Side-chain swaps in an antibody Fv against a bacterial CARDB domain-containing protein

The target is a bacterial CARDB domain-containing protein, or possibly one domain of it: MKRALFTSLTVVLVAGLAWVRGCSGPRPQLLSARMRGPVAEATIRNTGWGEGAIQVDFRLRPRGGGAPLLRSEKATLRPRETARVEVRVDGARGDEQLDVELDYPPR

The starting Fv, with residues numbered sequentially along each chain, is: VH: QITLKESGPTLVKPTQTLTLTCTFSGFSLEDGIIIDSWIRQPPGKALEWLASINQNDYKFNNPSLKSRLTVTKDTSKNQVVLTMTNMDPVDTATYYCARMDIDGSGQLEGAIWGQGTLVTVSS VL: DIQMTQSPSSLSTSVGDRVTITCRASQDIYNDLAWYQQKPGKAPKLLIYAADNLESGVASRFSGSGSGTDFTFTISSLQPEDVATYFCQQAYSFPLTFGQGTKLEIK

Backbone model:
């Protein structure tokens, strides 16, 4: 009984700390992504009510196959802010398939 | 259920600093974000958001008021405090505090307001 | 900043009538809109959040609709206790902004 109560209390405390951190930080959302020539562009929004740096990973897949081109950025967004994040990728033609992944906290 | 009450001076002279305190009573177990806000309403005019503070002490100020605003939280007293510098007669308004609840998707889902306190700024 | 324009500014109608109030945002706010009721000398009371969600304990004669830039608040059958000022508030981005209000009276 003591172990079960202590374990349940510990789980609640850990979940509470994780909840506060996750809920109070940024909530990254990708609104759009496109290539403009050699520039990869992502429009992102922080739908959260806390500020933070958001990891933005661009993956460009060449039309003819081959290894993807990878670039990463960090963007600090205020609560409820929309921002455009751009990166110039030397060697990109502009017809690549662009994938964007967002994460918090940054790596 | 929580209740909010604003307290502070009701008359302030131009150039003085206004300090208002919002005191929270009661208890709520919410699974979302709590945002505590200060909003004012000049007589016969629209409500204007002034400042907010989240659970982690991140502060938001209305940019139209620049650095005139400071919002702080004292969790040991269940209080949120607004400081507004360089008061002017145009700042005469009813001042409200409000607790806003944010759901898991990030949307405002609830708000509880205090009764408001009229602050008159006159020489 | 996002401007909220409300119409009409005032309205006088009879008990039992359908009341319609509109709110227009100066940019797309999706469904991040709330409606409040404020009686003279009282604090605002939240009626509707996320454009069309009725707050707990609010009478079912109140409703909201719309998305994007155009929003509507409706009282299906006006009651004497509904005399108040009604206003919208956007929660899409900071600064949070409010409509100028609609004063509702009974003839």
């Amino acid at each position: 009984m003591k172990r079960a109560l202590f374990t349940s209390l510990t789980v609640v405390l850990v979940a509470g700390l994780a909840w506060v951190r996750g809920c109070s930080g940024p909530r990254p959302q990708l609104l759009s992504a496109r290539m403009r020539g050699p520039v990869a562009e992502a429009t992102i929004r922080n739908t959260g009510w806390g500020e933070g740096a958001i990891q933005v990973d661009f993956r460009l897949r060449p039309r003819g196959g081959g290894a993807p081109l990878l670039r990463s950025e960090k963007a600090t967004l205020r609560p409820r802010e929309t921002a455009r994040v751009e990166v110039r990728v030397d060697g990109a033609r502009g017809d690549e398939q662009l994938d964007v992944e967002l994460d918090y906290p940054p790596r | 259920q929580i209740t909010l009450k604003e307290s502070g001076p009701t008359l302030v002279k131009p150039t003085q600093t206004l300090t208002l305190t919002c005191t929270f009573s009661g208890f709520s177990l919410e699974d979302g974000i709590i945002i505590d806000s200060w909003i004012r309403q000049p007589p016969g005019k629209a409500l204007e958001w002034l400042a907010s503070i989240n659970q982690n002490d991140y502060k938001f100020n209305n940019p139209s008021l620049k650095s005139r605003l400071t919002v702080t939280k004292d969790t040991s007293k269940n209080q949120v405090v607004l400081t507004m510098t360089n008061m002017d007669p145009v700042d005469t308004a009813t001042y409200y505090c409000a607790r806003m609840d944010i759901d898991g998707s990030g949307q405002l889902e609830g708000a509880i307001w205090g009764q408001g306190t009229l602050v008159t700024v006159s020489s | 900043d996002i401007q909220m324009t409300q119409s009409p500014s005032s309205l006088s109608t009879s008990v039992g009538d359908r009341v319609t109030i509109t709110c227009r945002a100066s940019q797309d706010i999706y469904n991040d809109l709330a409606w409040y009721q404020q009686k003279p000398g009282k604090a605002p009371k939240l009626l509707i959040y996320a454009a069309d969600n009725l707050e707990s304990g609010v009478a079912s004669r109140f409703s909201g609709s719309g998305s994007g830039t155009d929003f509507t608040f409706t009282i299906s059958s006006l009651q004497p206790e509904d005399v108040a000022t009604y206003f919208c508030q956007q929660a899409y981005s900071f600064p949070l902004t409010f409509g100028q209000g609609t004063k509702l009276e009974i003839k």

All structures and binding outcomes described here come from computation, not experiment.

The first design combines heavy-chain p.Asn54Ser with light-chain p.Tyr92Met and shows poorer predicted binding than the starting Fv, which serves as the reference until a design improves on it. In the reference, heavy-chain Asn54 hydrogen-bonds to the backbone of target Trp49, while light-chain Tyr92 rests against target Arg45 and hydrogen-bonds to it through its own backbone. The variant cannot be placed reliably on the target, and neither swap can be blamed alone.

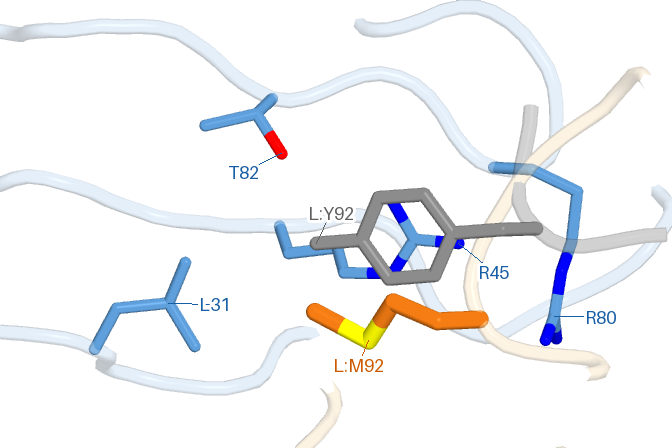
Light-chain p.Tyr92Met is shown with target Leu31, Arg45, Arg80 and Thr82, with the old side chain gray, the new one orange and target residues blue. These views use one predicted model apiece and draw its polar contacts as dashes; the description keeps to bonds found in a majority of the models.

Given heavy-chain p.Gln55Leu and p.Phe60Asn, both in CDR-H2, the design is expected to fall short of the reference. Beforehand, Gln55 only grazes target Ser24, whereas Phe60 lies against target Pro79. Losing the contact between the aromatic ring and proline is a plausible cost, but the swaps come together and their new contacts are uncertain.

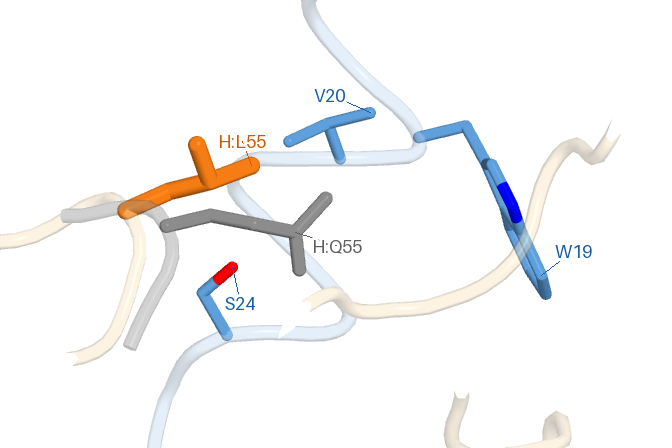
Heavy-chain p.Gln55Leu is shown with target Trp19, Val20 and Ser24.

Light-chain p.Phe94Tyr makes predicted binding weaker. This CDR-L3 phenylalanine sits against target Trp49 and Arg80. Tyrosine adds only a hydroxyl, which suggests that the site has little room for it or no partner to offset its burial. No dependable model of the complex is available to check either idea.

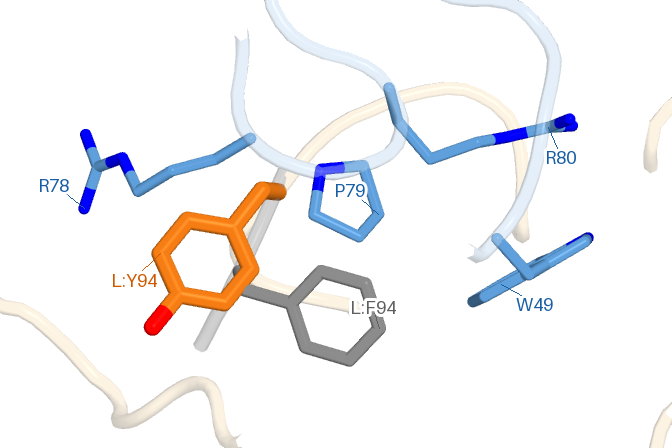
Light-chain p.Phe94Tyr is shown with target Trp49, Arg78, Pro79 and Arg80.

The design pairing heavy-chain p.Gln55Asn with light-chain p.Asp32Ser shows poorer computed binding. Heavy-chain Gln55 has only marginal contact with target Ser24, but Asp32 in CDR-L1 forms a salt bridge with target Arg80, which neutral serine cannot reproduce. The lost charge is the likelier cause, although it is not tested separately and the variant's placement is unresolved.

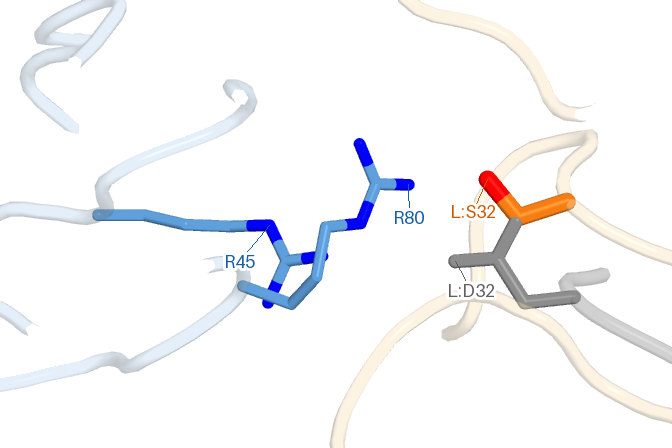
Light-chain p.Asp32Ser is shown with target Arg45 and Arg80.

With heavy-chain p.Ile35Thr, the design is expected to bind less well than the reference. Ile35 in CDR-H1 presses against target Trp49. Threonine keeps the branched shape but is smaller and carries a hydroxyl, so it probably makes a poorer neighbor for the largely nonpolar indole ring. Its own contacts cannot be assigned with confidence.

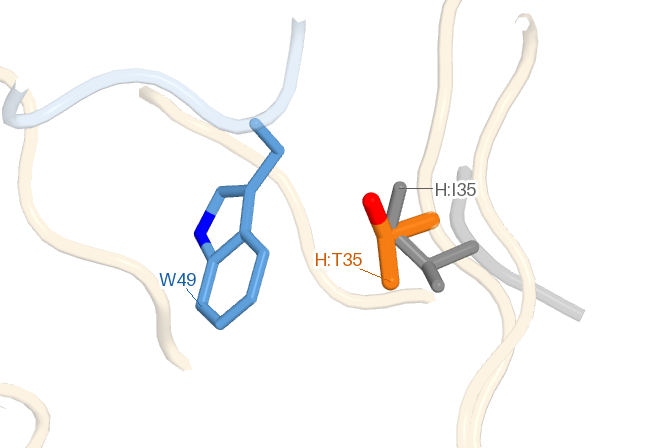
Heavy-chain p.Ile35Thr is shown with target Trp49.

Together, heavy-chain p.Gln55Asn and light-chain p.Phe94Tyr weaken modelled binding, and no trustworthy bound arrangement emerges. The first swap alters a faint contact with target Ser24, and the second alters the ring that meets target Trp49 and Arg80. The tyrosine is unfavorable by itself and may account for the result; shortening the glutamine does not rescue it.

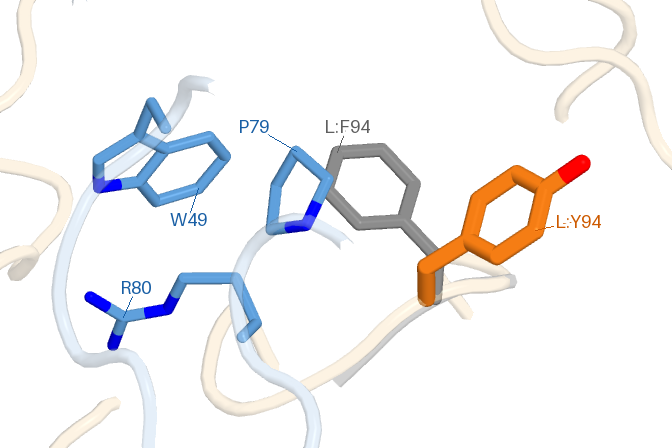
Light-chain p.Phe94Tyr is shown with target Trp49, Pro79 and Arg80, with the variant superimposed on the earlier design's pose.

The heavy-chain p.Gly32Ser and p.Asn54Asp design shows poorer predicted binding. Gly32 in CDR-H1 has no persistent target contact, while Asn54 in CDR-H2 hydrogen-bonds to the backbone of target Trp49. Aspartate has a similar shape but trades the amide's donor group for a negative charge, which may be costly here. With paired swaps and no reliable structure, that remains an inference.

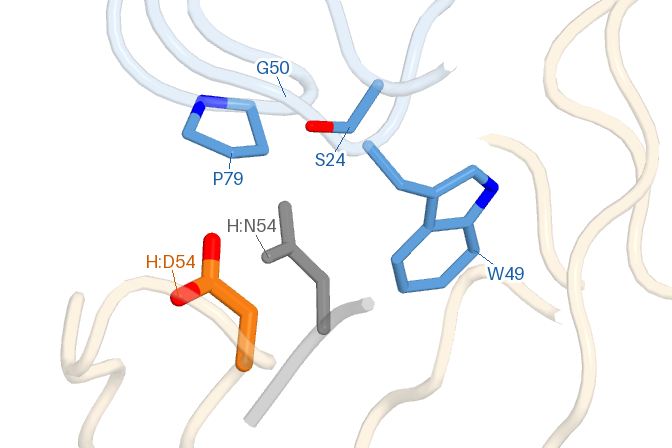
Heavy-chain p.Asn54Asp is shown with target Ser24, Trp49, Gly50 and Pro79.

Given light-chain p.Tyr92Glu, the design is expected to trail the reference in binding. Glutamate could in principle pair with target Arg45, but the variant settles into no clear orientation. The arginine seems better served by the broad face of the CDR-L3 tyrosine than by an opposite charge at this position.

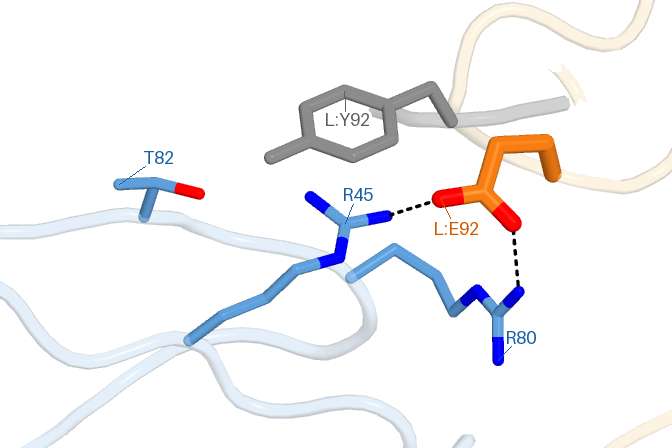
Light-chain p.Tyr92Glu is shown with target Arg45, Arg80 and Thr82.

Heavy-chain p.Asn54Phe leaves predicted binding about the same. The hydrogen bond to the backbone of target Trp49 gives way to packing against target Trp49 and Pro79, and heavy-chain Phe60 gains contact with target Arg78. Added packing apparently offsets the lost bond, so that bond is not indispensable. The swap is not carried forward.

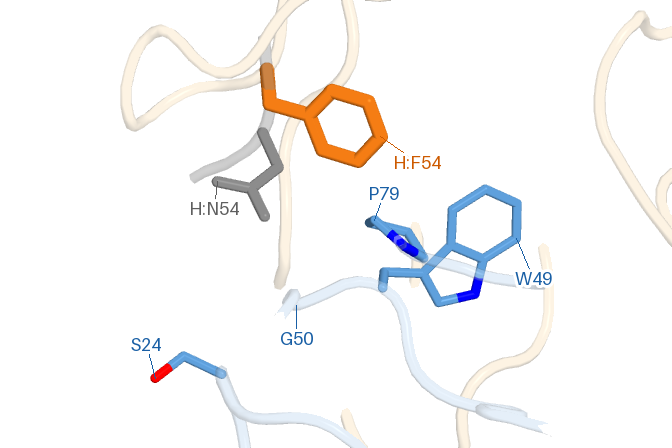
Heavy-chain p.Asn54Phe is shown with target Ser24, Trp49, Gly50 and Pro79.

The heavy-chain p.Ile102Phe design shows poorer modelled binding. Ile102 in CDR-H3 is another side chain lying against target Trp49. Phenylalanine is also hydrophobic, but larger and flat, so the problem is probably one of fit, although the complex is too uncertain to reveal a clash.

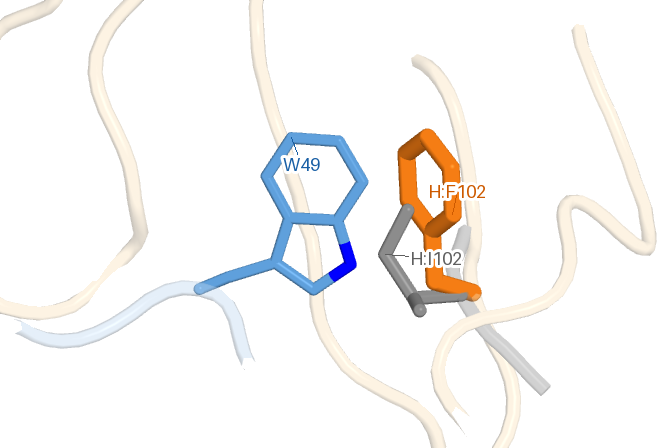
Heavy-chain p.Ile102Phe is shown with target Trp49.

With heavy-chain p.Gly106Pro, binding is expected to fall short of the reference. The backbone of Gly106 in CDR-H3 hydrogen-bonds to target Trp49 and Arg80. Proline lacks a backbone amide hydrogen and restricts the loop's shape, and either feature could explain why no convincing bound geometry is found.

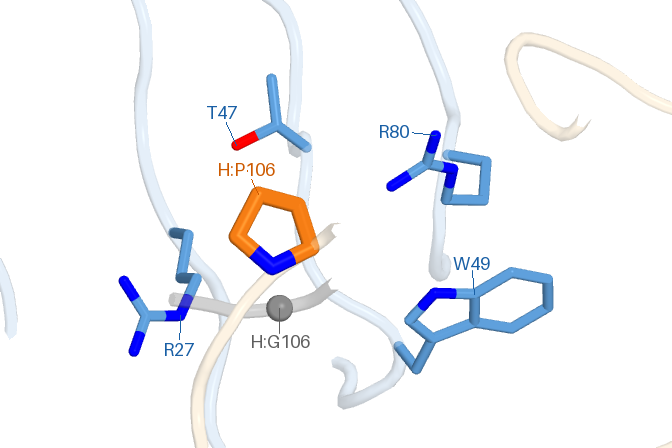
Heavy-chain p.Gly106Pro is shown with target Arg27, Thr47, Trp49 and Arg80.

Light-chain p.Tyr92Trp makes little difference to computed binding. The Fv shifts on the target, but tryptophan keeps both the packing and the backbone hydrogen bond with target Arg45. Set beside the glutamate result, this suggests that an aromatic ring suits the position, with no benefit from a larger one. The reference keeps tyrosine.

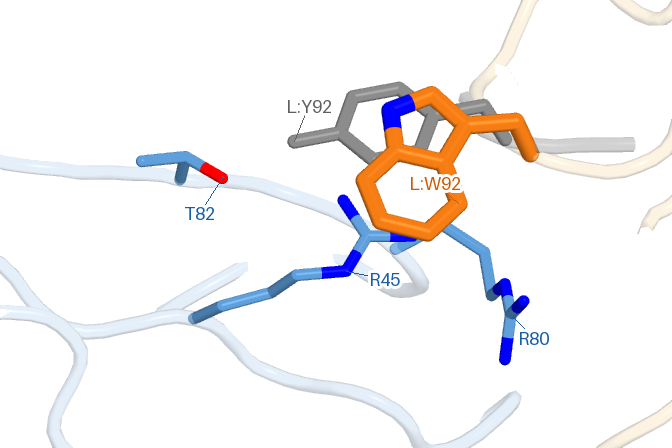
Light-chain p.Tyr92Trp is shown with target Arg45, Arg80 and Thr82.

The heavy-chain p.Asp31Tyr design shows essentially unchanged predicted binding. Neither residue holds a lasting contact with the target from this CDR-H1 position, which may be why so large a chemical change matters so little. The starting Fv remains the reference.

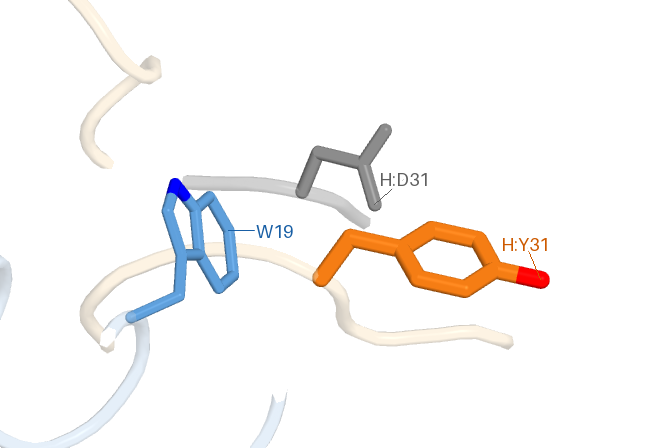
Heavy-chain p.Asp31Tyr is shown with target Trp19.

Given heavy-chain p.Gly32Ser and p.Tyr58Gly, the design is expected to surpass the reference in binding. Tyr58 in CDR-H2 hydrogen-bonds to target Glu51 and lies against both it and target Pro79, whereas glycine merely skims Glu51. Heavy-chain Ser32 brushes target Trp19, and heavy-chain Asn56 gains a hydrogen bond to the backbone of target Ser24. Removing the ring may let the loop settle differently, but the contacts explain the gain only partly, and neither swap can be credited alone. Both enter the new reference.

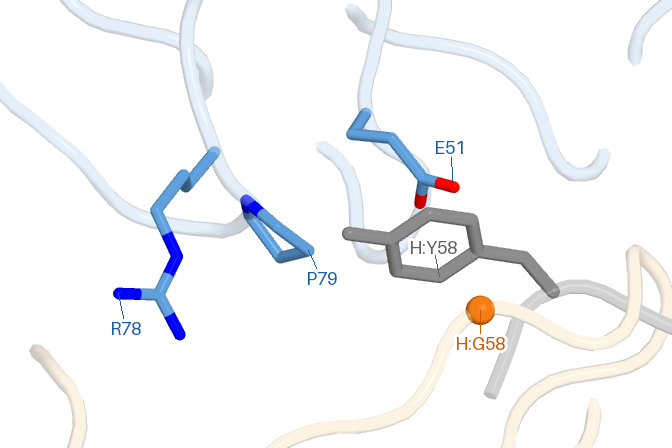
Heavy-chain p.Tyr58Gly is shown with target Glu51, Arg78 and Pro79.

Heavy-chain p.Asp31Met, p.Ile35Val and p.Asn56Lys together make predicted binding stronger. Heavy-chain residue 31 goes from grazing target Trp19 to resting on target Gly16. Heavy-chain Val35 keeps the contact with target Trp49; since valine resembles threonine in size, the earlier loss here may reflect polarity. Heavy-chain Lys56 gives up the asparagine's hydrogen bonds to target Ser24 and only lightly meets target Arg21, Ser24 and Tyr104, while heavy-chain Asn54 picks up a bond to the Ser24 backbone. The contributions cannot be separated, and all three swaps are carried forward.

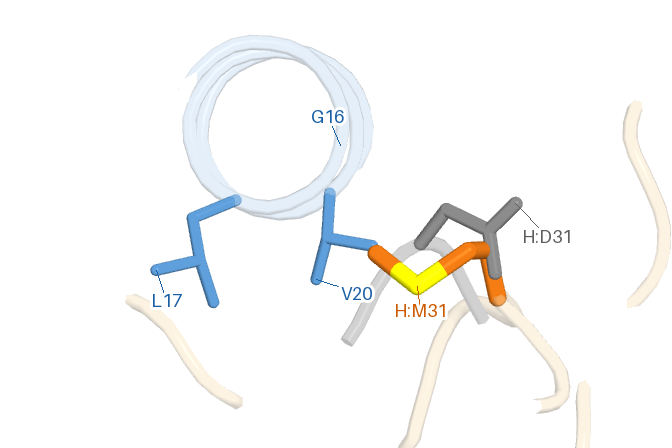
Heavy-chain p.Asp31Met is shown with target Gly16, Leu17 and Val20, with the old binder superimposed on the new pose.

The heavy-chain p.Phe60Glu design shows better computed binding. Glutamate preserves the packing against target Pro79 and adds a salt bridge with target Arg78. The backbone of heavy-chain Lys59 also gains a hydrogen bond to that arginine, while heavy-chain Asn54 loses its bond to target Ser24. Engaging the positively charged loop residue appears to outweigh that loss, and this design becomes the reference.

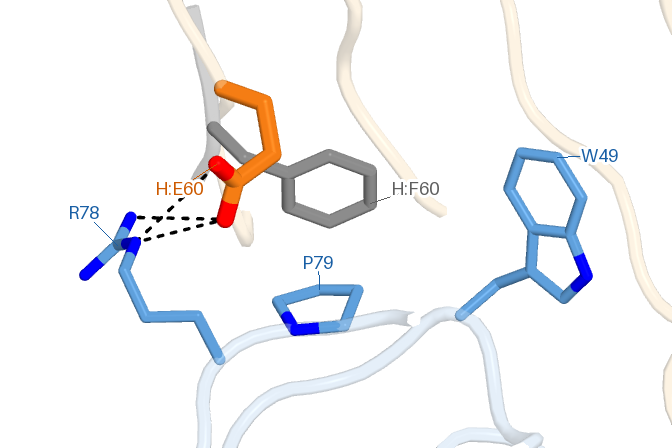
Heavy-chain p.Phe60Glu is shown with target Trp49, Arg78 and Pro79.

With heavy-chain p.Glu109Asp, the design is expected to roughly equal the reference. The swap shortens a CDR-H3 side chain without altering its charge, and neither version engages the target consistently. Heavy-chain Met31 gains contact with target Leu13, to no evident benefit. The swap is not kept.

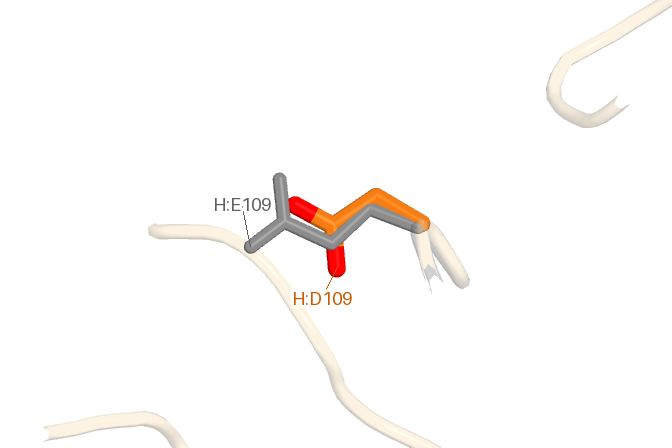
Heavy-chain p.Glu109Asp is shown with the old binder superimposed on the new pose and no target residue near enough to draw.

Light-chain p.Ala91Leu strengthens modelled binding and is kept. Both residues at this CDR-L3 position lie against target Trp49 and hydrogen-bond through their backbone to target Arg80. The unchanged partners do not explain the gain, although the larger leucine plausibly fills more of the space beside the indole ring.

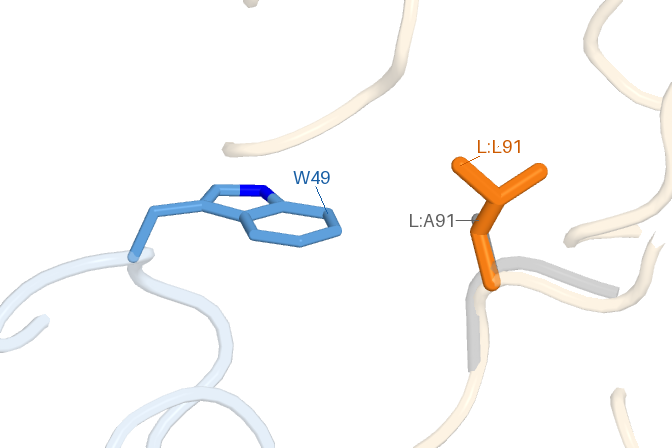
Light-chain p.Ala91Leu is shown with target Trp49.

This last design is the best overall, with a confidently modelled interface and far better predicted binding than the starting Fv. It carries heavy-chain p.Asp31Met, p.Gly32Ser, p.Ile35Val, p.Asn56Lys, p.Tyr58Gly and p.Phe60Glu, together with light-chain p.Ala91Leu.

Its sequence is: VH: QITLKESGPTLVKPTQTLTLTCTFSGFSLEMSIIVDSWIRQPPGKALEWLASINQKDGKENNPSLKSRLTVTKDTSKNQVVLTMTNMDPVDTATYYCARMDIDGSGQLEGAIWGQGTLVTVSS VL: DIQMTQSPSSLSTSVGDRVTITCRASQDIYNDLAWYQQKPGKAPKLLIYAADNLESGVASRFSGSGSGTDFTFTISSLQPEDVATYFCQQLYSFPLTFGQGTKLEIK

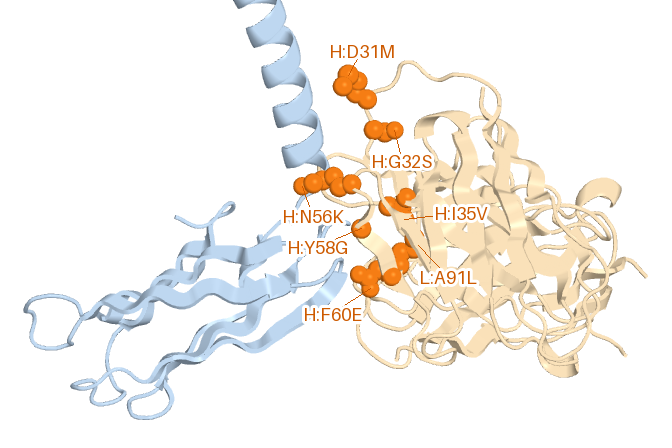
The whole final complex is shown with the target pale blue, the binder pale orange and the side chains that differ from the start as orange spheres.

The predictions favor a binder that surrounds target Trp49 with well-fitted nonpolar side chains. In the final model these are heavy-chain Val35, Met100 and Ile102 and light-chain Leu91, Phe94 and Leu96. They also favor acidic residues in specific places, with heavy-chain Glu60 facing target Arg78 and light-chain Asp32 facing target Arg80, while target Arg45 is suited by tyrosine or tryptophan at light-chain 92. Heavy-chain glycines supply backbone hydrogen bonds, from Gly104 to target Arg27 and from Gly106 to target Trp49 and Arg80.

Along the target's helical stretch, heavy-chain Met31, Ile33, Gln55 and Lys56 meet target Trp19, Cys23, Ser24 and Arg21, respectively, the first two by nonpolar contact and the others with hydrogen bonds. Their individual value is unresolved. Heavy-chain 54 accepts asparagine or phenylalanine, and heavy-chain 58 can do without its ring, at least alongside heavy-chain Ser32.

The predictions argue against adding a hydroxyl beside target Trp49 at heavy-chain 35 or light-chain 94, and against phenylalanine at heavy-chain 102, proline at heavy-chain 106 and glutamate at light-chain 92. On the weaker evidence of paired swaps, they also disfavor serine or aspartate at heavy-chain 54, asparagine at heavy-chain 60 and loss of the negative charge at light-chain 32.